Shaping a nanobody against a DUF4429 domain-containing protein

This site poses a mixed chemical problem. A helix and neighbouring strands and loops place greasy side chains among charged and polar ones, so a binder has to cover the former without leaving the latter buried and unpartnered.

Target sequence: MASATDLFLSGDHEHAKQLVHAALIAQGFEVSLTPTRGFHARRGSQALTVLFGGLAGGKFQITFLIEFMVTEQGLLVARISRNMTGGALKGGAIGAVKTSNAFDETVARLQETLMRDGAFVSRLDHQ

Starting nanobody: QVQLQESGGGLVQAGGSLRLSCAASGNTSSLLVMGWYRQAPGKEREFVAAIIRGGSTNYADSVKGRFTISRDNAKNTVYLQMNSLKPEDTAVYYCASSYARYWGQGTQVTVSS

Folding the sequences together gives this model.
């Protein structure tokens, strides 16, 4: 099971970072900066409530970490990883499955946006 | 290069309203995301609201339902309408763009009880 996914990006690095930021906002994530100028993306409770309906006893929150790196060849890499501490697992096994599906969907949507802009180069999943 | 200038801050009583503005100038045609952050004394800068060029918005939970972000693309200006202000909203408010690569100088908002 992948614990993180790398998206390799071409073109202007700042434009590509803006594309990732905008795509996360369009998906309903609240996005804040990390100290290393990556993103913490947390999904809003309305979207999570629809996803988990009556299955979770409280609010379900999904948090992803997005970090940026540059390869030796100058390509920008966006690494998306799960930050599954706390509330995302309150739904038990069903909550864990929904969180994994949300990660996969988030990565798929990011990849689609980057492909439409022509910024996507390749993808690498990590265990 | 982009320059950002905030205005509209001030002193207001709890329950009151303020409207912040952020005028962007310079090479603004590529700005996809603009937003607001705030920093209270002794605290880290925190996210408040963001708006993308297409109009979608996102808000911190602490301000949902009270604050509204909007943008006027023709004027390259972003607004933050702050209603039902609370003392805990007291902070310096910063306009930011390009995932916070560009920042304004900040505008003080003080909410008295």

All structures and binding outcomes here are computational estimates, and none has been measured. Numbering runs sequentially along each chain, not by an antibody scheme. Every swap is in the binder, and each variant is compared with the current lead, the best design so far. The first lead is the starting nanobody, which has no reliable modelled pose.

If threonine in place of Leu31 and alanine in place of Leu32 were the only differences from the current lead, would binding remain the same?

Prediction: no, it would decrease. Both swaps trim greasy side chains in the CDR1 loop, but neither design docks convincingly, so contacts cannot explain the drop.

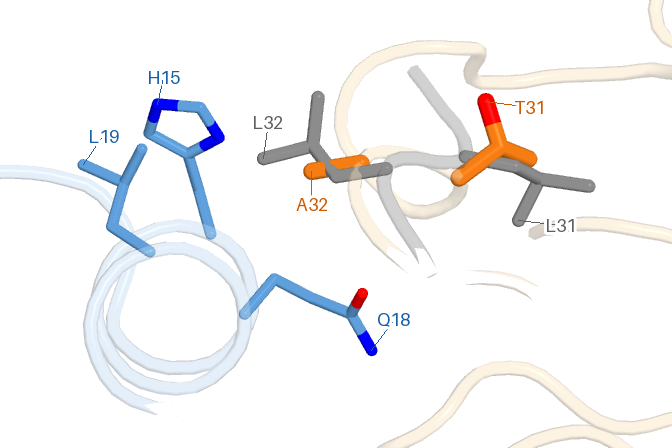
Thr31 and Ala32 with target His15, Gln18 and Leu19; close-ups show old side chains gray, new ones orange and target residues blue. The close-ups each come from a single predicted structure, whose polar contacts are dashed; a bond that most other predictions lack is treated as absent in the text.

How is the favourability of binding affected by asparagine in place of Tyr99 and threonine in place of Arg101?

Prediction: it is about the same. These smaller, neutral CDR3 residues leave the pose uncertain and are not kept.

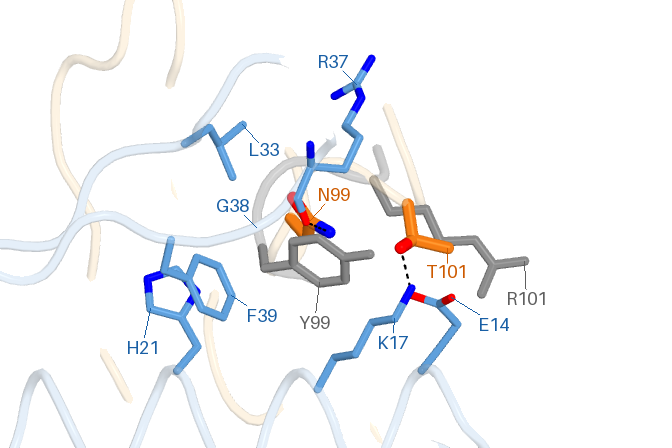
Asn99 and Thr101 with target residues including Glu14, Lys17, Arg37 and Phe39.

Do phenylalanine in place of Leu32 and leucine in place of Ser56 weaken the interaction?

Prediction: yes, they weaken it. Adding greasy bulk to CDR1 and CDR2 yields no dependable pose from which to read a cause.

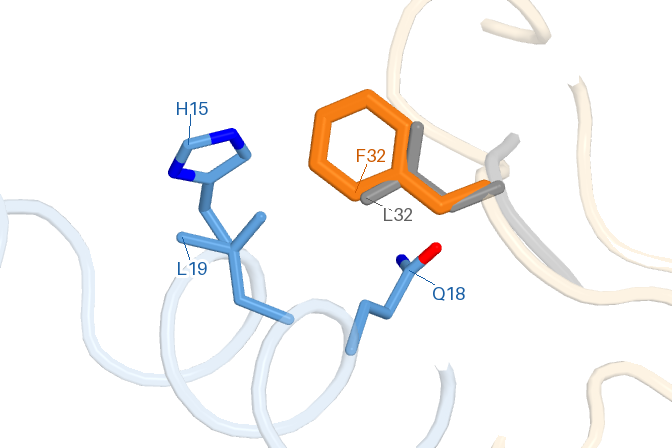
Phe32 with target His15, Gln18 and Leu19.

Does the variant with phenylalanine in place of Ala100 lose affinity?

Prediction: no, it gains affinity and becomes the current lead. A well-defined pose appears, with this CDR3 ring resting against target His21, Ser32, Leu33 and Phe39. It probably anchors the loop by filling a space between helix and strands that alanine cannot.

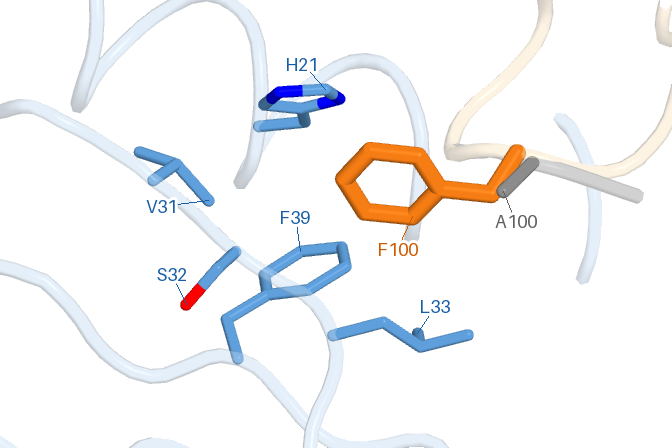
Phe100 with target His21, Val31, Ser32, Leu33 and Phe39.

Is threonine in place of Ile52 likely to make the binder stickier?

Prediction: no, likely unchanged, and the lead stays. Both branched side chains touch target Ala22 and Ile25, so the smaller one seems sufficient at this CDR2 position. Binder Ser98 gains a hydrogen bond to target Gln18, without evident benefit.

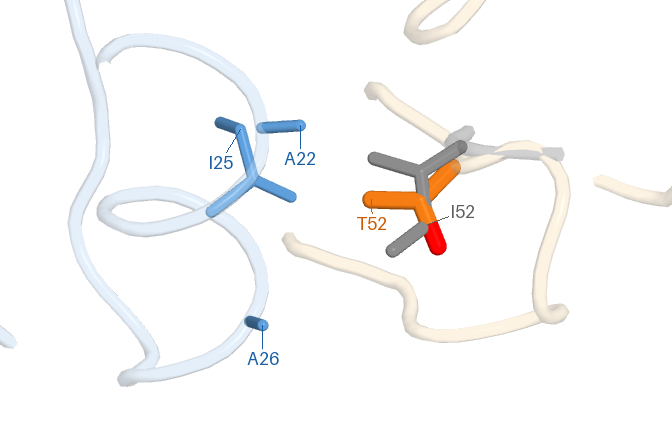
Thr52 with target Ala22, Ile25 and Ala26.

If tryptophan in place of Asn58 were the only difference, would binding remain the same?

Prediction: no, it would fall sharply. In the lead, this CDR2 asparagine lies against target Gly28 and hydrogen-bonds to the backbone of Gly28 and Phe29. The variant has no clear pose, plausibly because a bulky indole cannot reproduce that close polar fit.

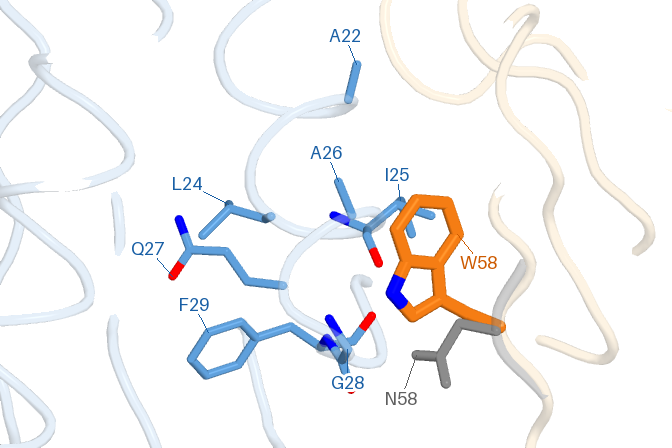
Trp58, overlaid on the lead's pose, with target Ile25, Gly28 and Phe29.

How is the favourability of binding affected by aspartate in place of Ser98 and lysine in place of Arg101?

Prediction: it is essentially unaffected, and neither swap is kept. Serine only grazes target Glu14 and Gln18, while aspartate packs against Gln18 and hydrogen-bonds to it. Lysine, however, gives up arginine's salt bridge to target Glu14 and merely brushes target Arg37. Gain and loss may cancel.

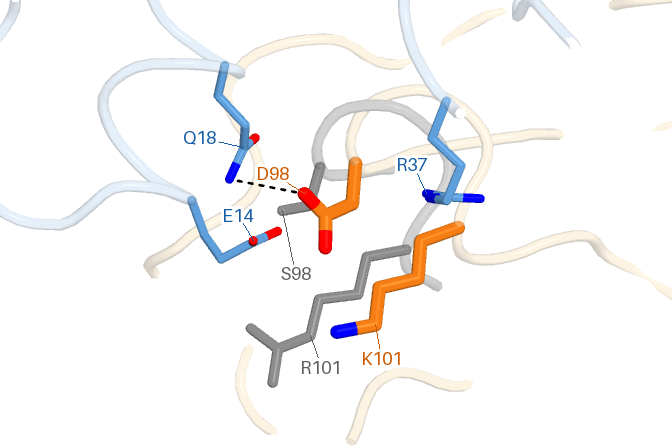
Asp98 and Lys101 with target Glu14, Gln18 and Arg37.

Does arginine in place of Ile52 weaken the interaction?

Prediction: yes, it weakens it. Isoleucine's contacts with target Ala22 and Ile25 give way to an uncertain pose. This nonpolar patch accepts threonine, so arginine's length and charge are the likely trouble.

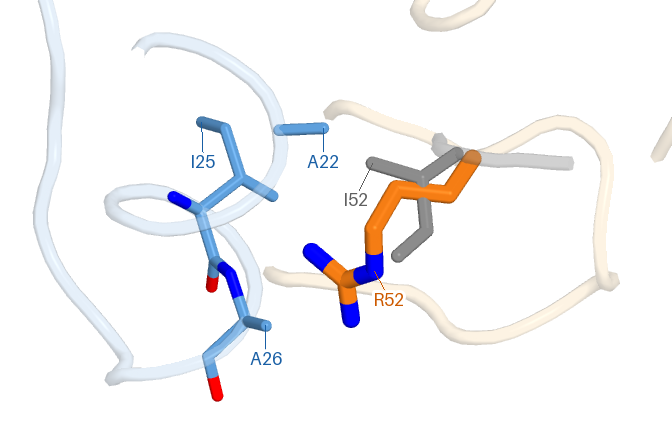
Arg52 with target Ala22, Ile25 and Ala26.

Does the variant with histidine in place of Ser30 lose affinity?

Prediction: no, affinity is preserved, and the lead stays. Either CDR1 residue hydrogen-bonds to target Gln18 through its own backbone, which may be why the side chain matters little.

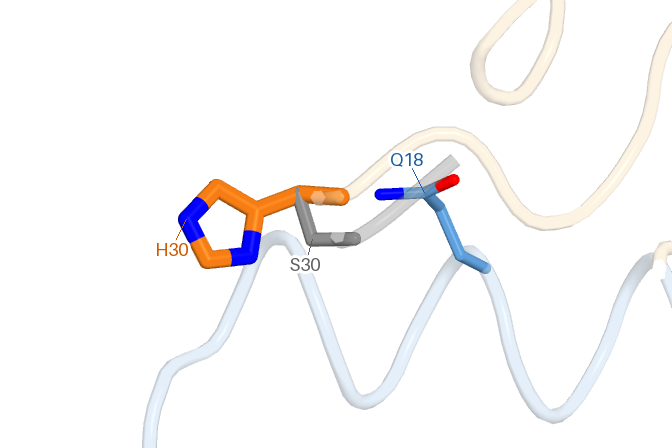
His30 with target Gln18.

Are aspartate in place of Asn58 and alanine in place of Phe100 likely to make the binder stickier?

Prediction: no, likely much less sticky, with no settled pose. Aspartate lacks asparagine's hydrogen-bond donor for the backbone at target Gly28 and Phe29, and alanine removes the ring beside target His21 and Phe39. The starting design also has Ala100 and docks unreliably, so this says little about aspartate itself.

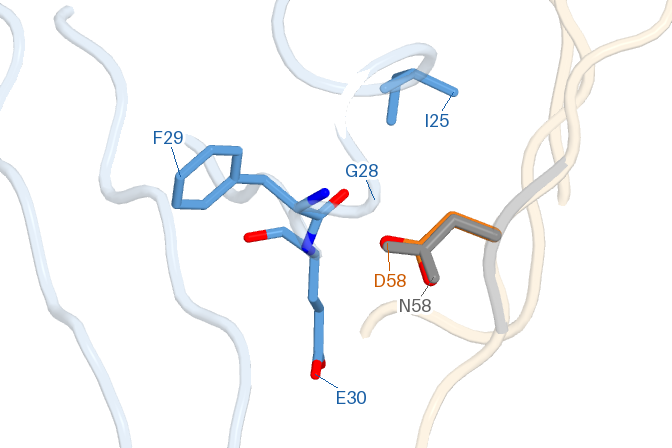
Asp58, overlaid on the lead's pose, with target Ile25, Gly28, Phe29 and Glu30.

If isoleucine in place of Leu31 and threonine in place of Ile52 were the only differences, would binding remain the same?

Prediction: no, it would increase, and both swaps enter the current lead. Residue 31 still only skims target Gln18, and residue 52 still meets target Ala22 and Ile25. The new contacts lie elsewhere: binder Leu32 reaches target His15, and binder Tyr99 reaches target Leu33. Since Thr52 alone makes little difference, Ile31 may adjust how the loops sit, perhaps with threonine's help.

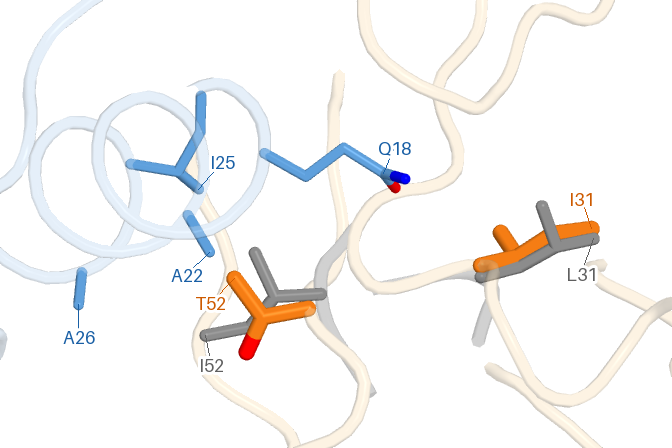
Ile31 and Thr52 with target Gln18, Ala22, Ile25 and Ala26.

How is the favourability of binding affected by leucine in place of Ile31 and glutamate in place of Arg101?

Prediction: it goes down steeply, and the pose becomes unreliable. In the lead, Ile31 lightly touches target Gln18, and Arg101 lightly touches target Glu14. The earlier Thr52 variant docks with Leu31 and differs from this one only at 101, which implicates glutamate, perhaps through repulsion from target Glu14.

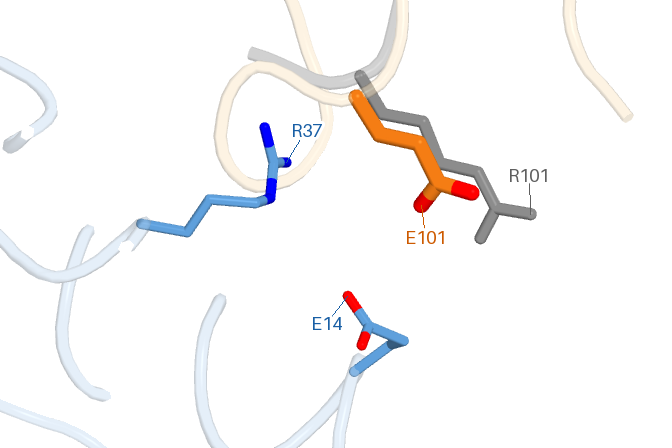
Glu101 with target Glu14 and Arg37.

Does proline in place of Phe100 weaken the interaction?

Prediction: yes, severely, leaving no trustworthy pose. The lead's phenylalanine nestles among target His21, Val31, Ser32, Leu33 and Phe39. Proline probably cannot span that surface, and it also restricts the backbone and removes its NH.

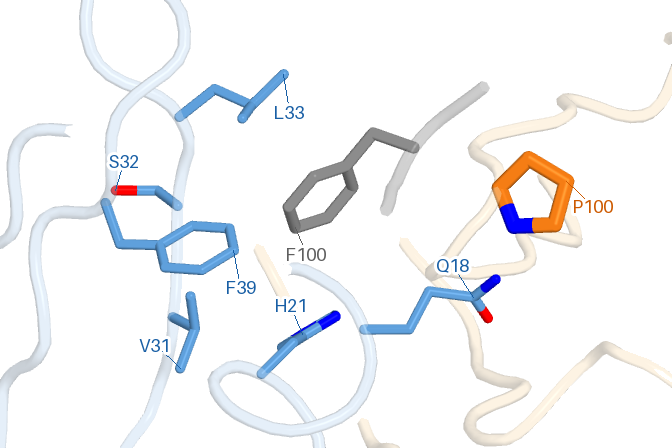
Pro100, overlaid on the lead's pose, with target His21, Val31, Leu33 and Phe39.

Does the variant with serine in place of both Leu32 and Val33 lose affinity?

Prediction: yes, much affinity is lost, along with a defined pose. In the lead's CDR1, Leu32 covers target His15, Gln18 and Leu19, and Val33 covers target His21 and Ala22. Small polar serines would leave this helix face poorly covered, though the two effects cannot be separated.

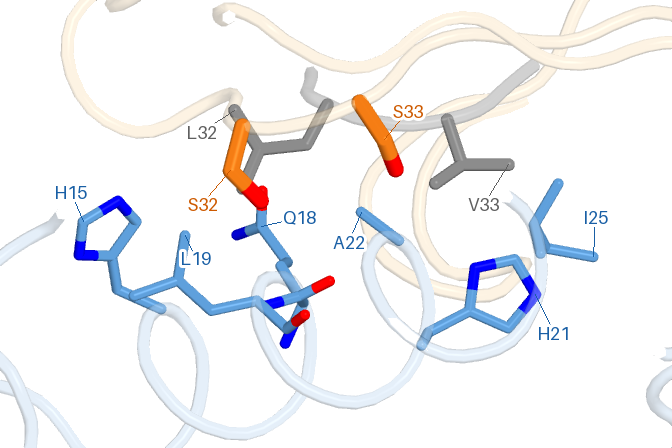
Ser32 and Ser33 with target His15, Gln18, Leu19, His21 and Ala22.

Is methionine in place of Ala50 likely to make the binder stickier?

Prediction: no, likely less sticky. Alanine, in CDR2, sits against target Ile25; methionine keeps that contact and also reaches target His21. The added contact does not explain the decline, though the longer chain may crowd a snug spot.

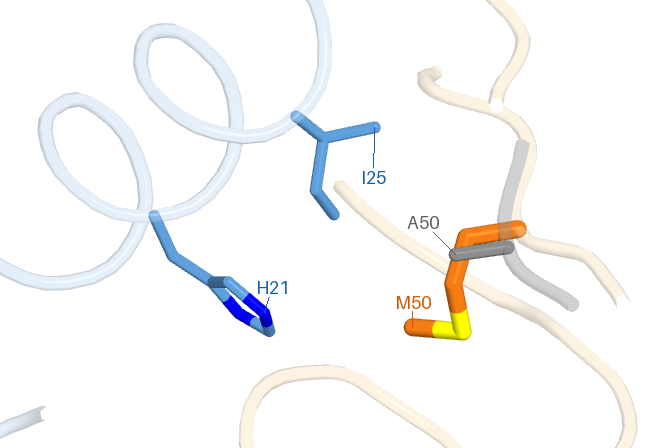
Met50 with target His21 and Ile25.

If serine in place of Tyr99 were the only difference, would binding remain the same?

Prediction: no, it would increase greatly, making this the current lead. Tyrosine lies against target Lys17, Leu33, Arg37 and Phe39 and hydrogen-bonds to the Arg37 backbone. Serine keeps only the Phe39 contact and adds a hydrogen bond to target His21. The smaller residue may let CDR3 seat better; the backbone of binder Phe100 now bonds to target Arg37.

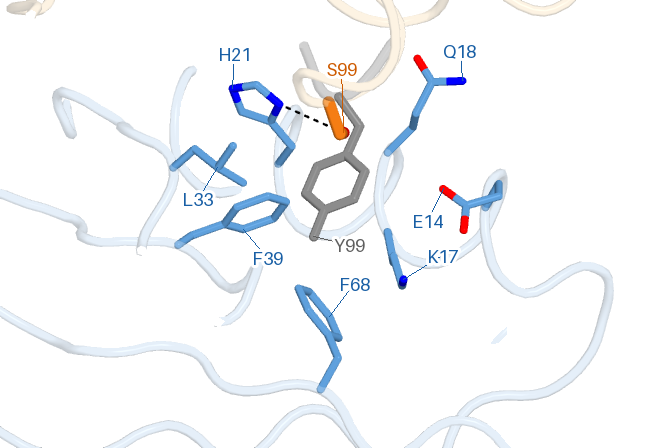
Ser99 with target residues including Lys17, His21, Leu33 and Phe39.

How is the favourability of binding affected by tyrosine in place of Ser56?

Prediction: it goes down markedly. This CDR2 serine fits against target Ala26, whereas the variant finds no convincing pose. There may be too little room for a ring.

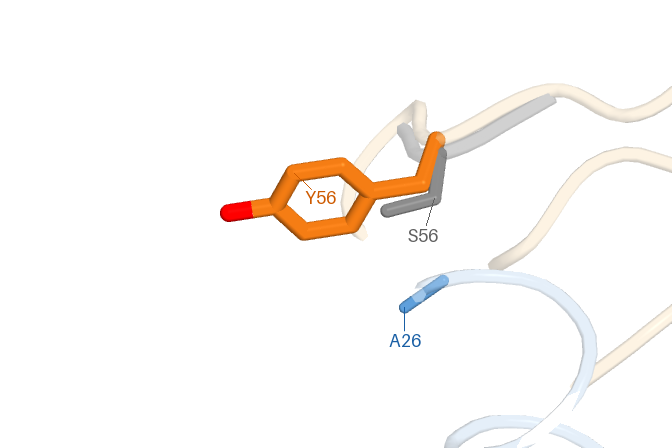
Tyr56, overlaid on the lead's pose, with target Ala26.

Do glutamine in place of Leu32 and leucine in place of Ala50 weaken the interaction?

Prediction: yes, greatly, and the docking becomes uncertain. Glutamine puts a polar amide where leucine covers target His15, Gln18 and Leu19, while Leu50 adds bulk beside target Ile25. Either could be responsible.

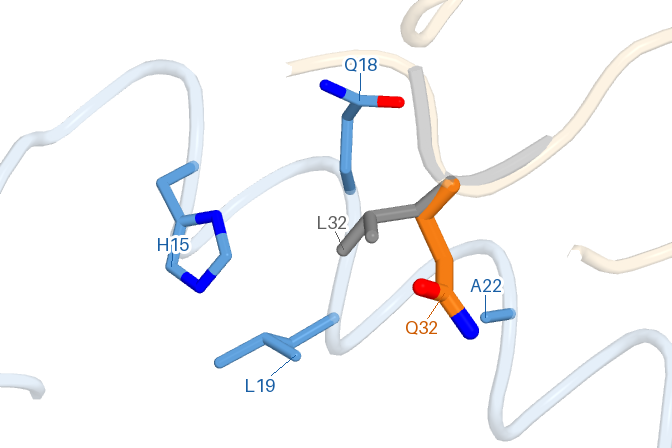
Gln32, overlaid on the lead's pose, with target His15, Gln18, Leu19 and Ala22.

The best design overall carries Ile31, Thr52, Ser99 and Phe100. It has a confidently modelled interface and is predicted to bind far better than the start.

Final nanobody: QVQLQESGGGLVQAGGSLRLSCAASGNTSSILVMGWYRQAPGKEREFVAAITRGGSTNYADSVKGRFTISRDNAKNTVYLQMNSLKPEDTAVYYCASSSFRYWGQGTQVTVSS

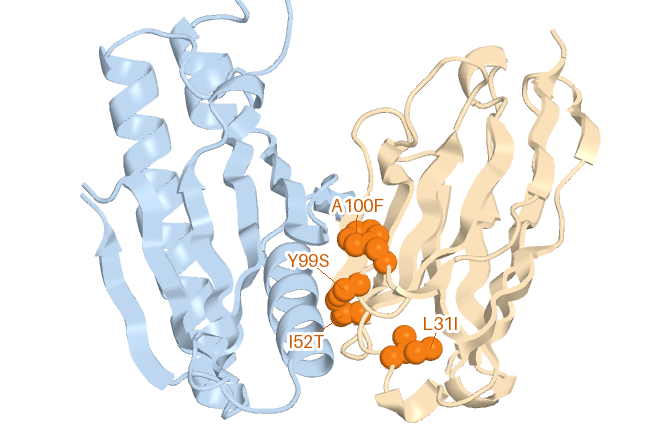
The final complex, with the target pale blue, the binder pale orange and side chains that differ from the start as orange spheres.

For this target, the predictions favor a binder with phenylalanine at 100, between target His21 and the strands bearing Leu33 and Phe39, and a small serine at 99 that bonds to target His21. Along the target helix they favor nonpolar Leu32 and Val33, although swaps there only ever come in pairs, with the binder backbone at 30, 32 and 33 bonding to target Gln18. Ile31 is favored in combination with Thr52.

In the binder's CDR2, the models prefer compact residues at 50, 52 and 56 against target Ala22, Ile25 and Ala26, and asparagine at 58 for the backbone of target Gly28 and Phe29. They argue against extra bulk at 50, 56 and 58, arginine at 52, alanine or proline at 100, and a negative charge at 101 near target Glu14.